# Fitting a nanobody to SinR

How can a binder cover nonpolar side chains while satisfying the charges and hydrogen-bonding groups around them? That is the problem posed by this site on the bacterial HTH-type transcriptional regulator SinR, where leucine, valine and tyrosine lie among glutamates, hydroxyl groups and exposed loop backbone. Structures and binding outcomes here are computer predictions, not measurements.

Target sequence: MVRKSSDSLRTVLAENIKTFRREKGFSQEELAERCGLHRTYIGSVERHERNVTLSTLEVLASTLGVTVPELLTERESPSNNEQMGKLE

Starting nanobody: EVQLVESGGGLVQAGGSLRLFCAASGFTHDAWMIAWLRQAPGKRREWVAYINWLDETNYADSVRDRFTISRDNAKNTVSLQMNSLKPEDTAIYFCAAKDLGKGPPNRVIDNLDHWGQGTQVTVSS

Here is the predicted structure of the unmutated complex.
Amino acid sequence: MVRKSSDSLRTVLAENIKTFRREKGFSQEELAERCGLHRTYIGSVERHERNVTLSTLEVLASTLGVTVPELLTERESPSNNEQMGKLE
Amino acid sequence: EVQLVESGGGLVQAGGSLRLFCAASGFTHDAWMIAWLRQAPGKRREWVAYINWLDETNYADSVRDRFTISRDNAKNTVSLQMNSLKPEDTAIYFCAAKDLGKGPPNRVIDNLDHWGQGTQVTVSS
Repeated sequence: MVRKSSDSLRTVLAENIKTFRREKGFSQEELAERCGLHRTYIGSVERHERNVTLSTLEVLASTLGVTVPELLTERESPSNNEQMGKLE
Repeated sequence: EVQLVESGGGLVQAGGSLRLFCAASGFTHDAWMIAWLRQAPGKRREWVAYINWLDETNYADSVRDRFTISRDNAKNTVSLQMNSLKPEDTAIYFCAAKDLGKGPPNRVIDNLDHWGQGTQVTVSS
């Protein structure tokens, strides 16, 4: 049985990969081709179904033009996180 | 310094088999990919197969089910088993690698960092 303690990081990673991929205009297939992974692997990461290795994180970050910390940091949406940021 | 050395090329009859080897050394990171490409006379170079650091494999449609790429237990040796060879498989075969620790923004297979010198495969009818 998979431990639940990693689910929030999987969710953050999945959301960030979708966001950064879409900002570059990449389909899952295009991202996969650019980083040397199967499209189905990218899909499984975006569906919160995988724990990735640090090496895989480095490849994804590099391909998307971001850093590994950026992939793993929860991002503000323009509407939701803007209000949360004002409360801080 | 990354070095790639191909071996195993030669002359083989149509329907036969051949195994190519790529000895790779000098990588500074674990995230690397090894690809086989080929170039027939008068043709553009085309990718044939590649294997990544997760042992995921990919094949061009023209060789699917006939060729098998695999990694050796030695970690830095990748082979290409070629079965049911056809005269159209005649080409210079290149081993190439991408060090994905500094991955580029372009498609990996179109931007390989390191190349061997190539090994000739000739399939006679």

Numbering is sequential along each chain and follows no antibody scheme. Residues belong to the nanobody unless marked as the target's. The site comprises the target's G36–L37–H38 loop and nearby helical residues: E33 to C35, Y41, and a face running from S55 to T63. Each step mutates the reference, the best design so far, which is initially the starting nanobody.

1. How does E56→I look for binding? Prediction: poor, as binding deteriorates. In CDR2, E56 lies against target H38 and hydrogen-bonds to its backbone. The variant cannot be placed reliably, but an isoleucine side chain cannot make that bond, which probably accounts for the decline.

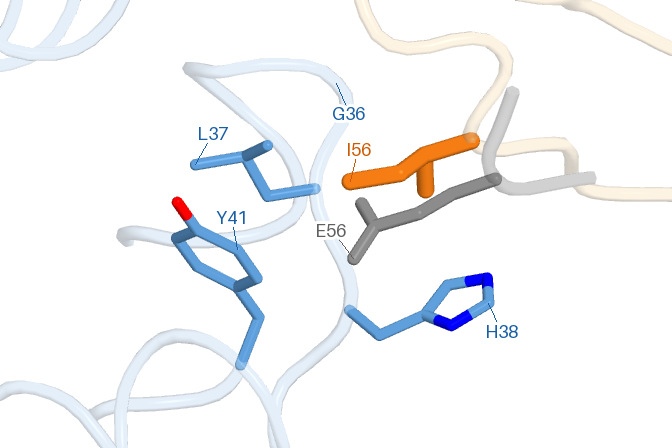
E56→I near target H38 and Y41, with the old side chain gray, the new one orange and target residues blue. Throughout, dashed lines are the polar contacts of just the one model drawn; the text counts only contacts that most of the models share.

2. Can A31→L with R107→K be regarded as beneficial for engaging SinR? Prediction: no, the pair is detrimental. A31 in CDR1 grazes target S55 and V59, while R107 in CDR3 rests on target E33 and forms a salt bridge with it. Leucine may crowd the helix, or lysine may replace arginine's broad charged group poorly. With no dependable structure, the cause stays open.

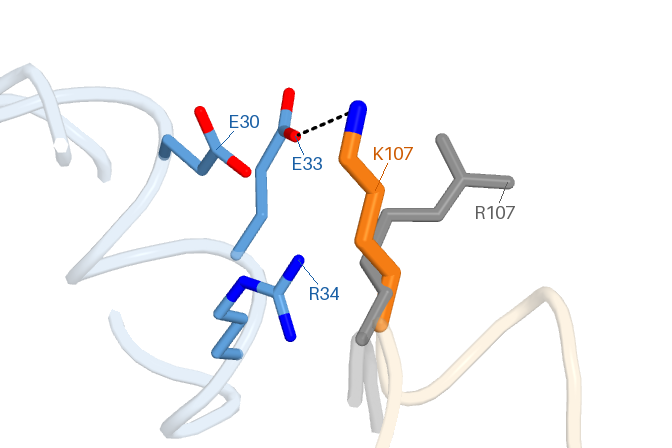
R107→K beside target E30, E33 and R34.

3. Does the N52→R variant outperform the reference at binding? Prediction: no, it underperforms. N52 in CDR2 hydrogen-bonds to the backbone of target G36. Arginine's placement is uncertain, but it is probably too long for a spot that a short amide already reaches.

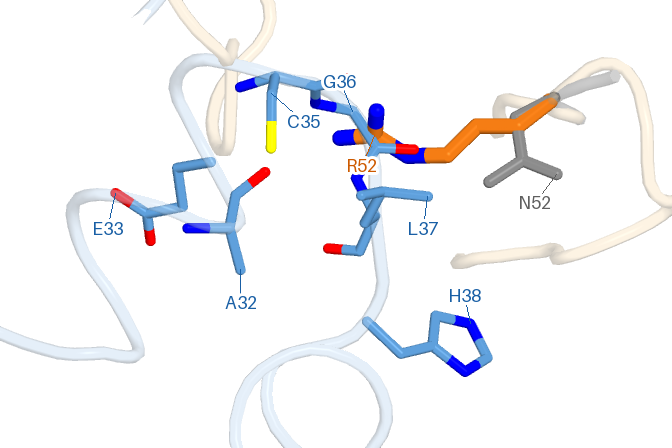
N52→R, overlaid on the earlier pose, near target C35, G36 and L37.

4. Where does the V108→H variant stand relative to the reference in binding? Prediction: behind it. V108 in CDR3 nestles against target R34, C35 and G36, and its backbone hydrogen-bonds to that of target E33. No clear binding mode emerges with histidine, whose larger, polar ring may prevent this close approach.

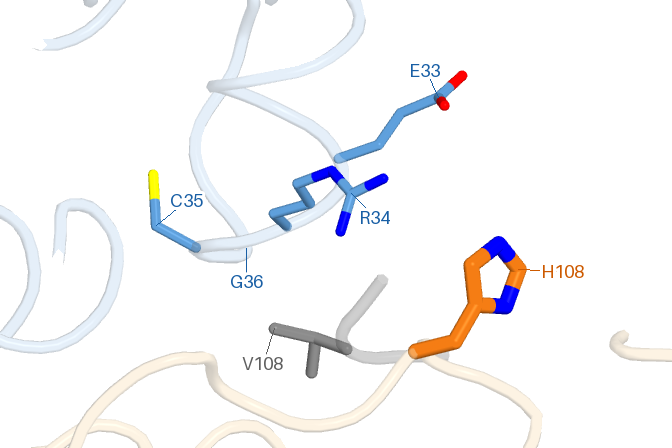
V108→H, overlaid on the earlier pose, beside target E33 through G36.

5. How do E56→R and P105→V look for binding? Prediction: unfavorable, with weaker binding. The first reverses the charge beside target H38. The second removes a rigid CDR3 residue whose backbone hydrogen-bonds to target R34. Either could be responsible, and the new contacts are unresolved.

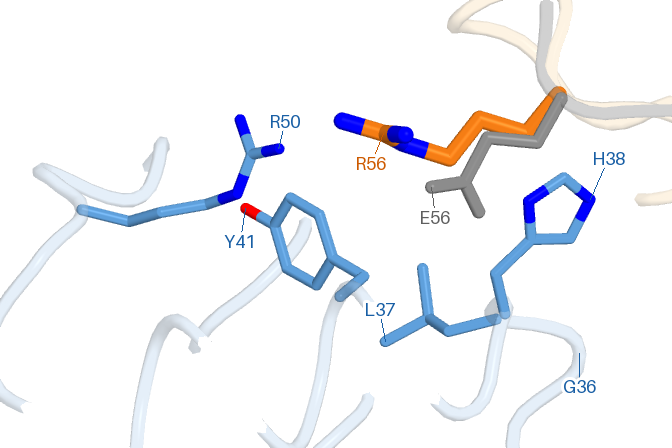
E56→R, overlaid on the earlier pose, near target H38, Y41 and R50.

6. Is W53→S beneficial for engaging the target? Prediction: no, it is detrimental. W53 in CDR2 covers target L37 and V59 and hydrogen-bonds to target T56. The variant has no trustworthy pose, but little serine would presumably leave that nonpolar patch uncovered.

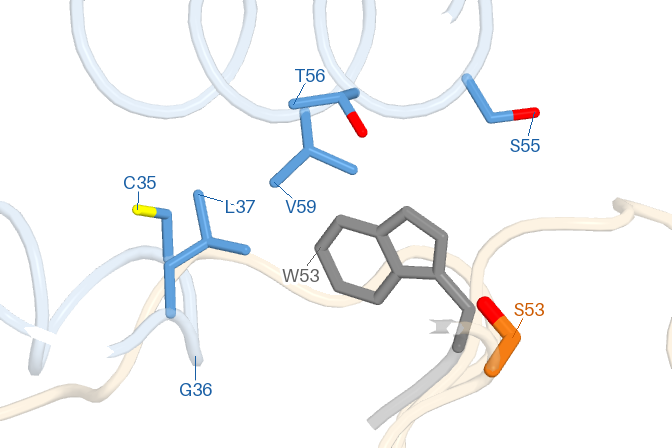
W53→S, overlaid on the earlier pose, facing target L37, T56 and V59.

7. Does the E56→N variant bind better than the reference? Prediction: no, it binds less well. Asparagine can form hydrogen bonds, but it is shorter than glutamate and neutral. Its contacts are uncertain, yet the result suggests that engaging the backbone of target H38 takes reach, negative charge or both.

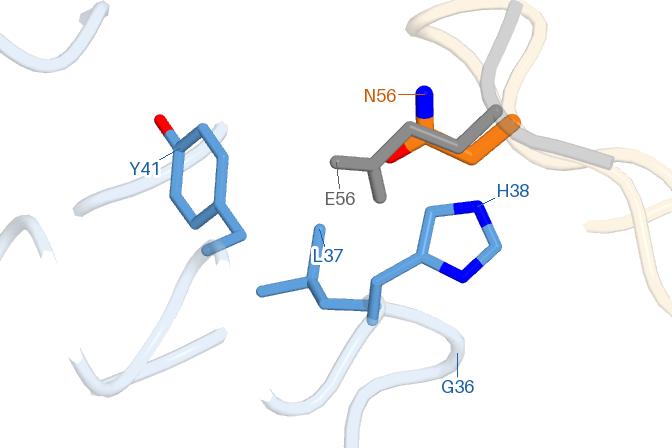
E56→N beside target G36, L37, H38 and Y41.

8. Where do M33→L and N106→G place the nanobody in terms of binding? Prediction: ahead of the reference, so both are carried forward. M33 in CDR1 has no lasting target contact, whereas L33 brushes target G36. Position 106 in CDR3 only skims target R34, before and after. These contacts do not explain the gain, and neither mutation can be credited alone.

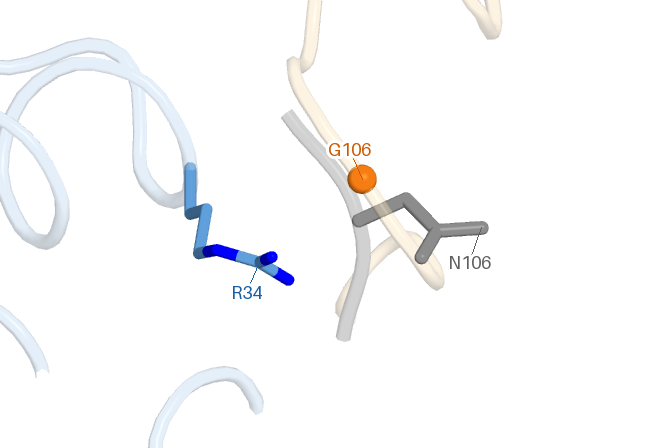
N106→G next to target R34.

9. How does E56→Y look for binding? Prediction: very poor, as binding deteriorates sharply. A bulky ring replaces the carboxylate at target H38, and no reliable complex results. With isoleucine, arginine and asparagine variants also behind, glutamate's flexible, acidic side chain seems particularly suited to this loop.

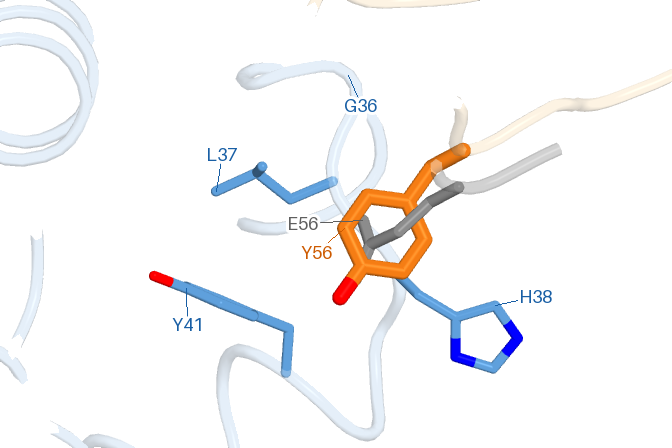
E56→Y near target H38 and Y41.

10. Can L54→F be considered beneficial for engaging SinR? Prediction: no, it is strongly detrimental. L54 in CDR2 sits against target L37 and Y41. Phenylalanine is also hydrophobic, so its size or flat shape is the likely problem, although the variant's geometry is too uncertain to show a clash.

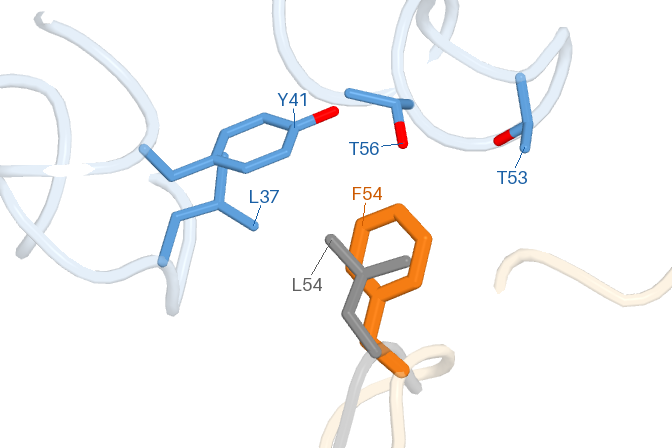
L54→F among target L37, Y41, T53 and T56.

11. Does the G101→L variant outperform the reference at binding? Prediction: yes, and it becomes the new reference. G101 in CDR3 hardly reaches target S62. L101 lies against target E58 and V59 and forms a backbone hydrogen bond to target S62. Burying more of this helix plausibly outweighs the accompanying loss of L54's contact with target L37.

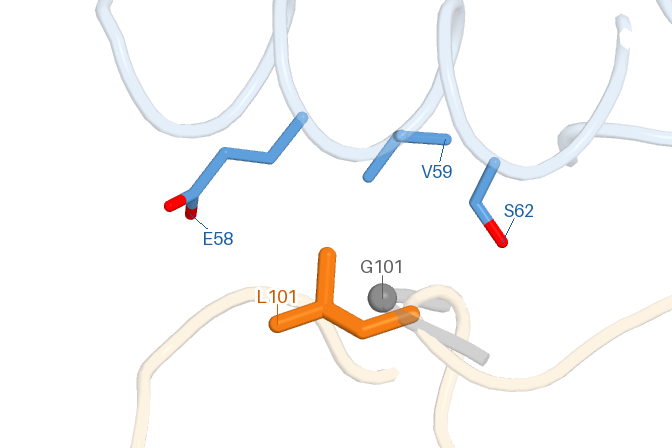
G101→L beside target E58, V59 and S62.

12. Where does a variant with T57→N and V108→R stand in binding? Prediction: behind the reference. Position 57 in CDR2 keeps its backbone hydrogen bond to target H38. R108 gains a salt bridge with target E33, but gives up valine's backbone bond and packing, and brings positive charge close to target R34. P105 also loses its bond to that arginine, while W53 bonds to target T56. The new polar contacts apparently do not repay the lost fit.

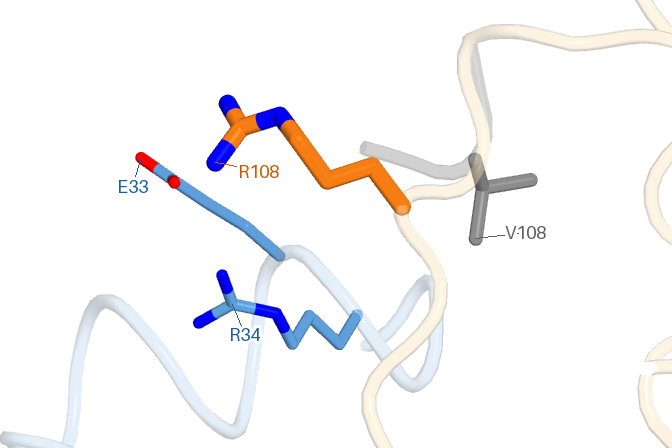
V108→R near target E33 and R34, with the old binder overlaid on the new pose.

13. How do L54→I and L100→P look for binding? Prediction: very poor, with a large decline. L54 contacts target Y41, and L100 in CDR3 contacts target V59. Isoleucine branches closer to the backbone, while proline restricts the loop and removes a backbone NH. Either might distort the fit, but the variant cannot be positioned with confidence.

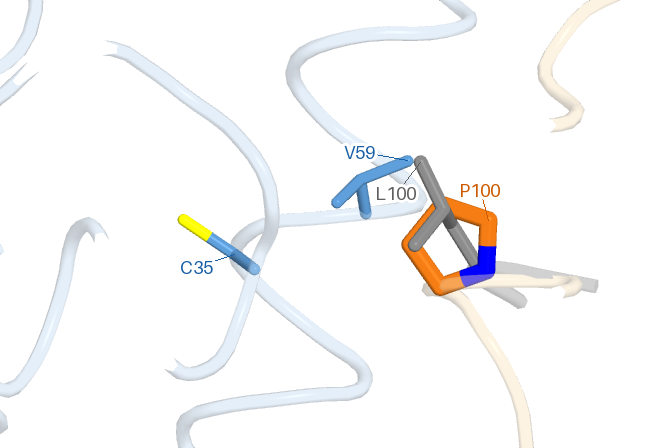
L100→P, overlaid on the earlier pose, near target C35 and V59.

14. Are G103→Y and R107→Q beneficial for engaging the target? Prediction: no, they are highly detrimental. In the reference, G103 in CDR3 grazes target S62 and R107 leans on target E33. Neither replacement holds a steady contact, and hydrogen bonds from N58, L101 and P105 to target H38, S62 and R34, respectively, disappear. Such scattered losses suggest a broad shift of the binding loops.

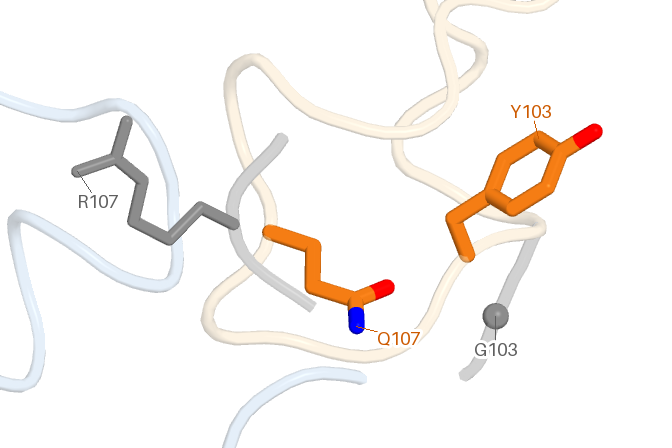
R107→Q and G103→Y, with the old binder overlaid on the new pose and no target residue near enough to draw.

15. Does a variant with W53→H and V108→K outperform the reference at binding? Prediction: no, it falls far short. W53 spans target L37, S55, T56 and V59, whereas H53 only hydrogen-bonds to target T56. K108 scarcely meets target E33, losing valine's backbone bond and packing, and P105's bond to target R34 goes too. Polar replacements seem to strip packing from both patches, though their shares cannot be separated.

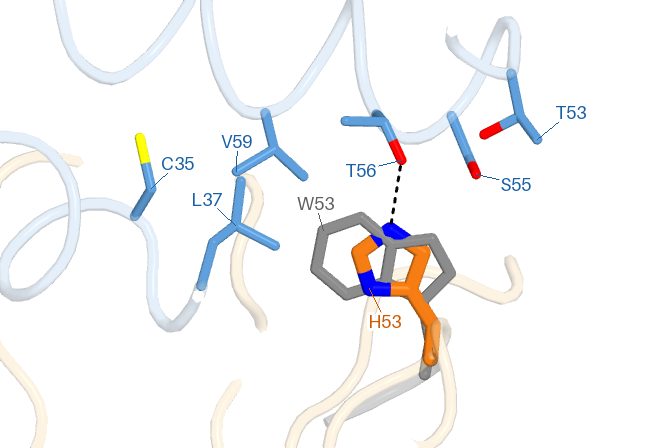
W53→H facing target L37, S55, T56 and V59.

16. Where does the G103→P variant stand relative to the reference in binding? Prediction: ahead, so the mutation is kept. Proline settles against target S62, which glycine only brushed. Its compact ring adds contact surface and may also stiffen CDR3 in a suitable shape, lowering the cost of ordering the loop.

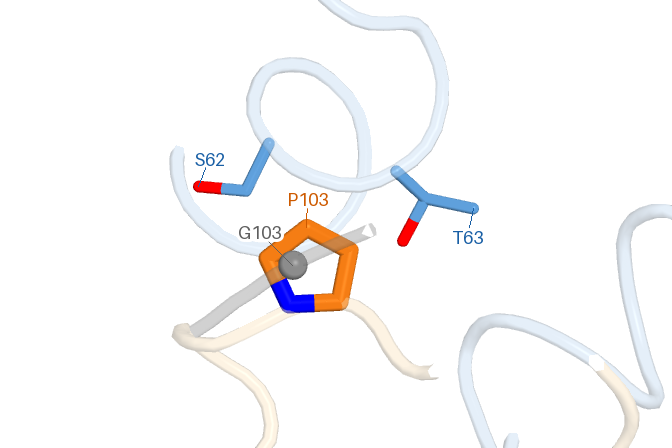
G103→P beside target S62 and T63.

17. How does L100→G look for binding? Prediction: unremarkable, with binding about unchanged, so L100 stays. Glycine gives up most of the contact with target V59, but L33 now meets target G36 and P104 meets target R34. W53 trades packing against target S55 and T56 for a hydrogen bond to the latter, and N58 loses its bond to target H38. Gains and losses may cancel, suggesting that this leucine is dispensable.

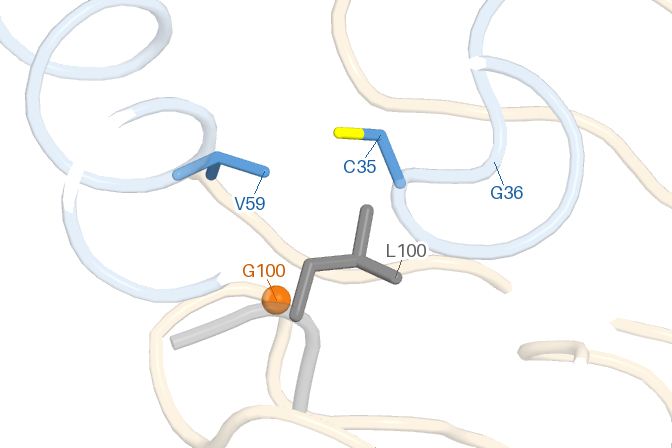
L100→G near target C35, G36 and V59.

18. Can L33→H with L54→V be regarded as beneficial for engaging SinR? Prediction: no, the pair is severely detrimental. H33 still skims target G36, and V54 still contacts target Y41. Elsewhere, losses such as V108's packing against target C35 accompany gains such as L100's against the same cysteine. The contacts do not readily explain so large a drop.

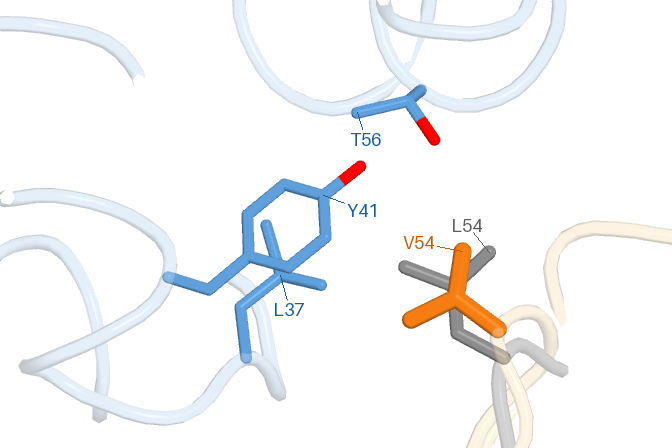
L54→V beside target L37, Y41 and T56.

19. Does a variant with W53→F and L101→F outperform the reference at binding? Prediction: yes, and both mutations are kept. F53 covers target L37, S55, T56 and V59 as tryptophan did. F101 retains target E58 and V59, extends to target S55, and makes the backbone bond to target S62 that the reference by now lacks. L33 and V108 also close onto target G36, and P103 onto target T63. Nonpolar rings appear to suit this helical face, though neither mutation is tested alone.

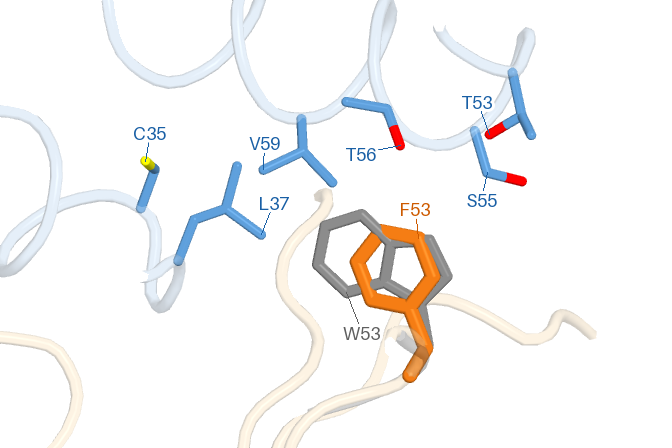
W53→F facing target L37, S55, T56 and V59.

The best design overall comes from step 19 and is predicted to bind far better than the start, with a confidently modelled interface. It carries M33→L, W53→F, G101→F, G103→P and N106→G.

Final sequence: EVQLVESGGGLVQAGGSLRLFCAASGFTHDAWLIAWLRQAPGKRREWVAYINFLDETNYADSVRDRFTISRDNAKNTVSLQMNSLKPEDTAIYFCAAKDLFKPPPGRVIDNLDHWGQGTQVTVSS

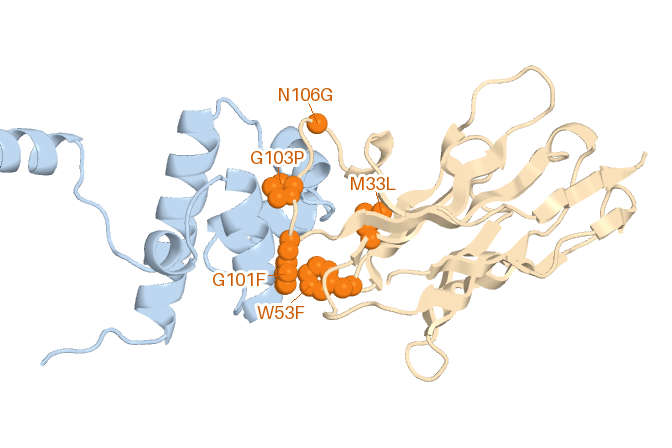
The final complex, with SinR pale blue, the nanobody pale orange and side chains that differ from the start as orange spheres.

What does SinR want from a binder? Along the target's S55–T63 face, the predictions favor nonpolar cover: phenylalanine or tryptophan at binder position 53, phenylalanine or leucine at 101, and compact proline at 103. The side chain at 100 appears to matter less.

At the target's G36–H38 loop, they favor polar groups of suitable length, with N52 and E56 bonding to the target backbone and N58 and the backbone of T57 engaging target H38. Leucine is preferred at 54, against target Y41. Near target E33 and R34, they favor small, hydrophobic V108, backbone hydrogen bonds from 105 and 108, and possibly arginine at 107, which is changed only alongside other mutations.

The predictions argue against replacing E56, lengthening residue 52, reshaping L54, putting smaller polar residues at 53, or putting bulky polar or positive ones at 108, even when a salt bridge is on offer.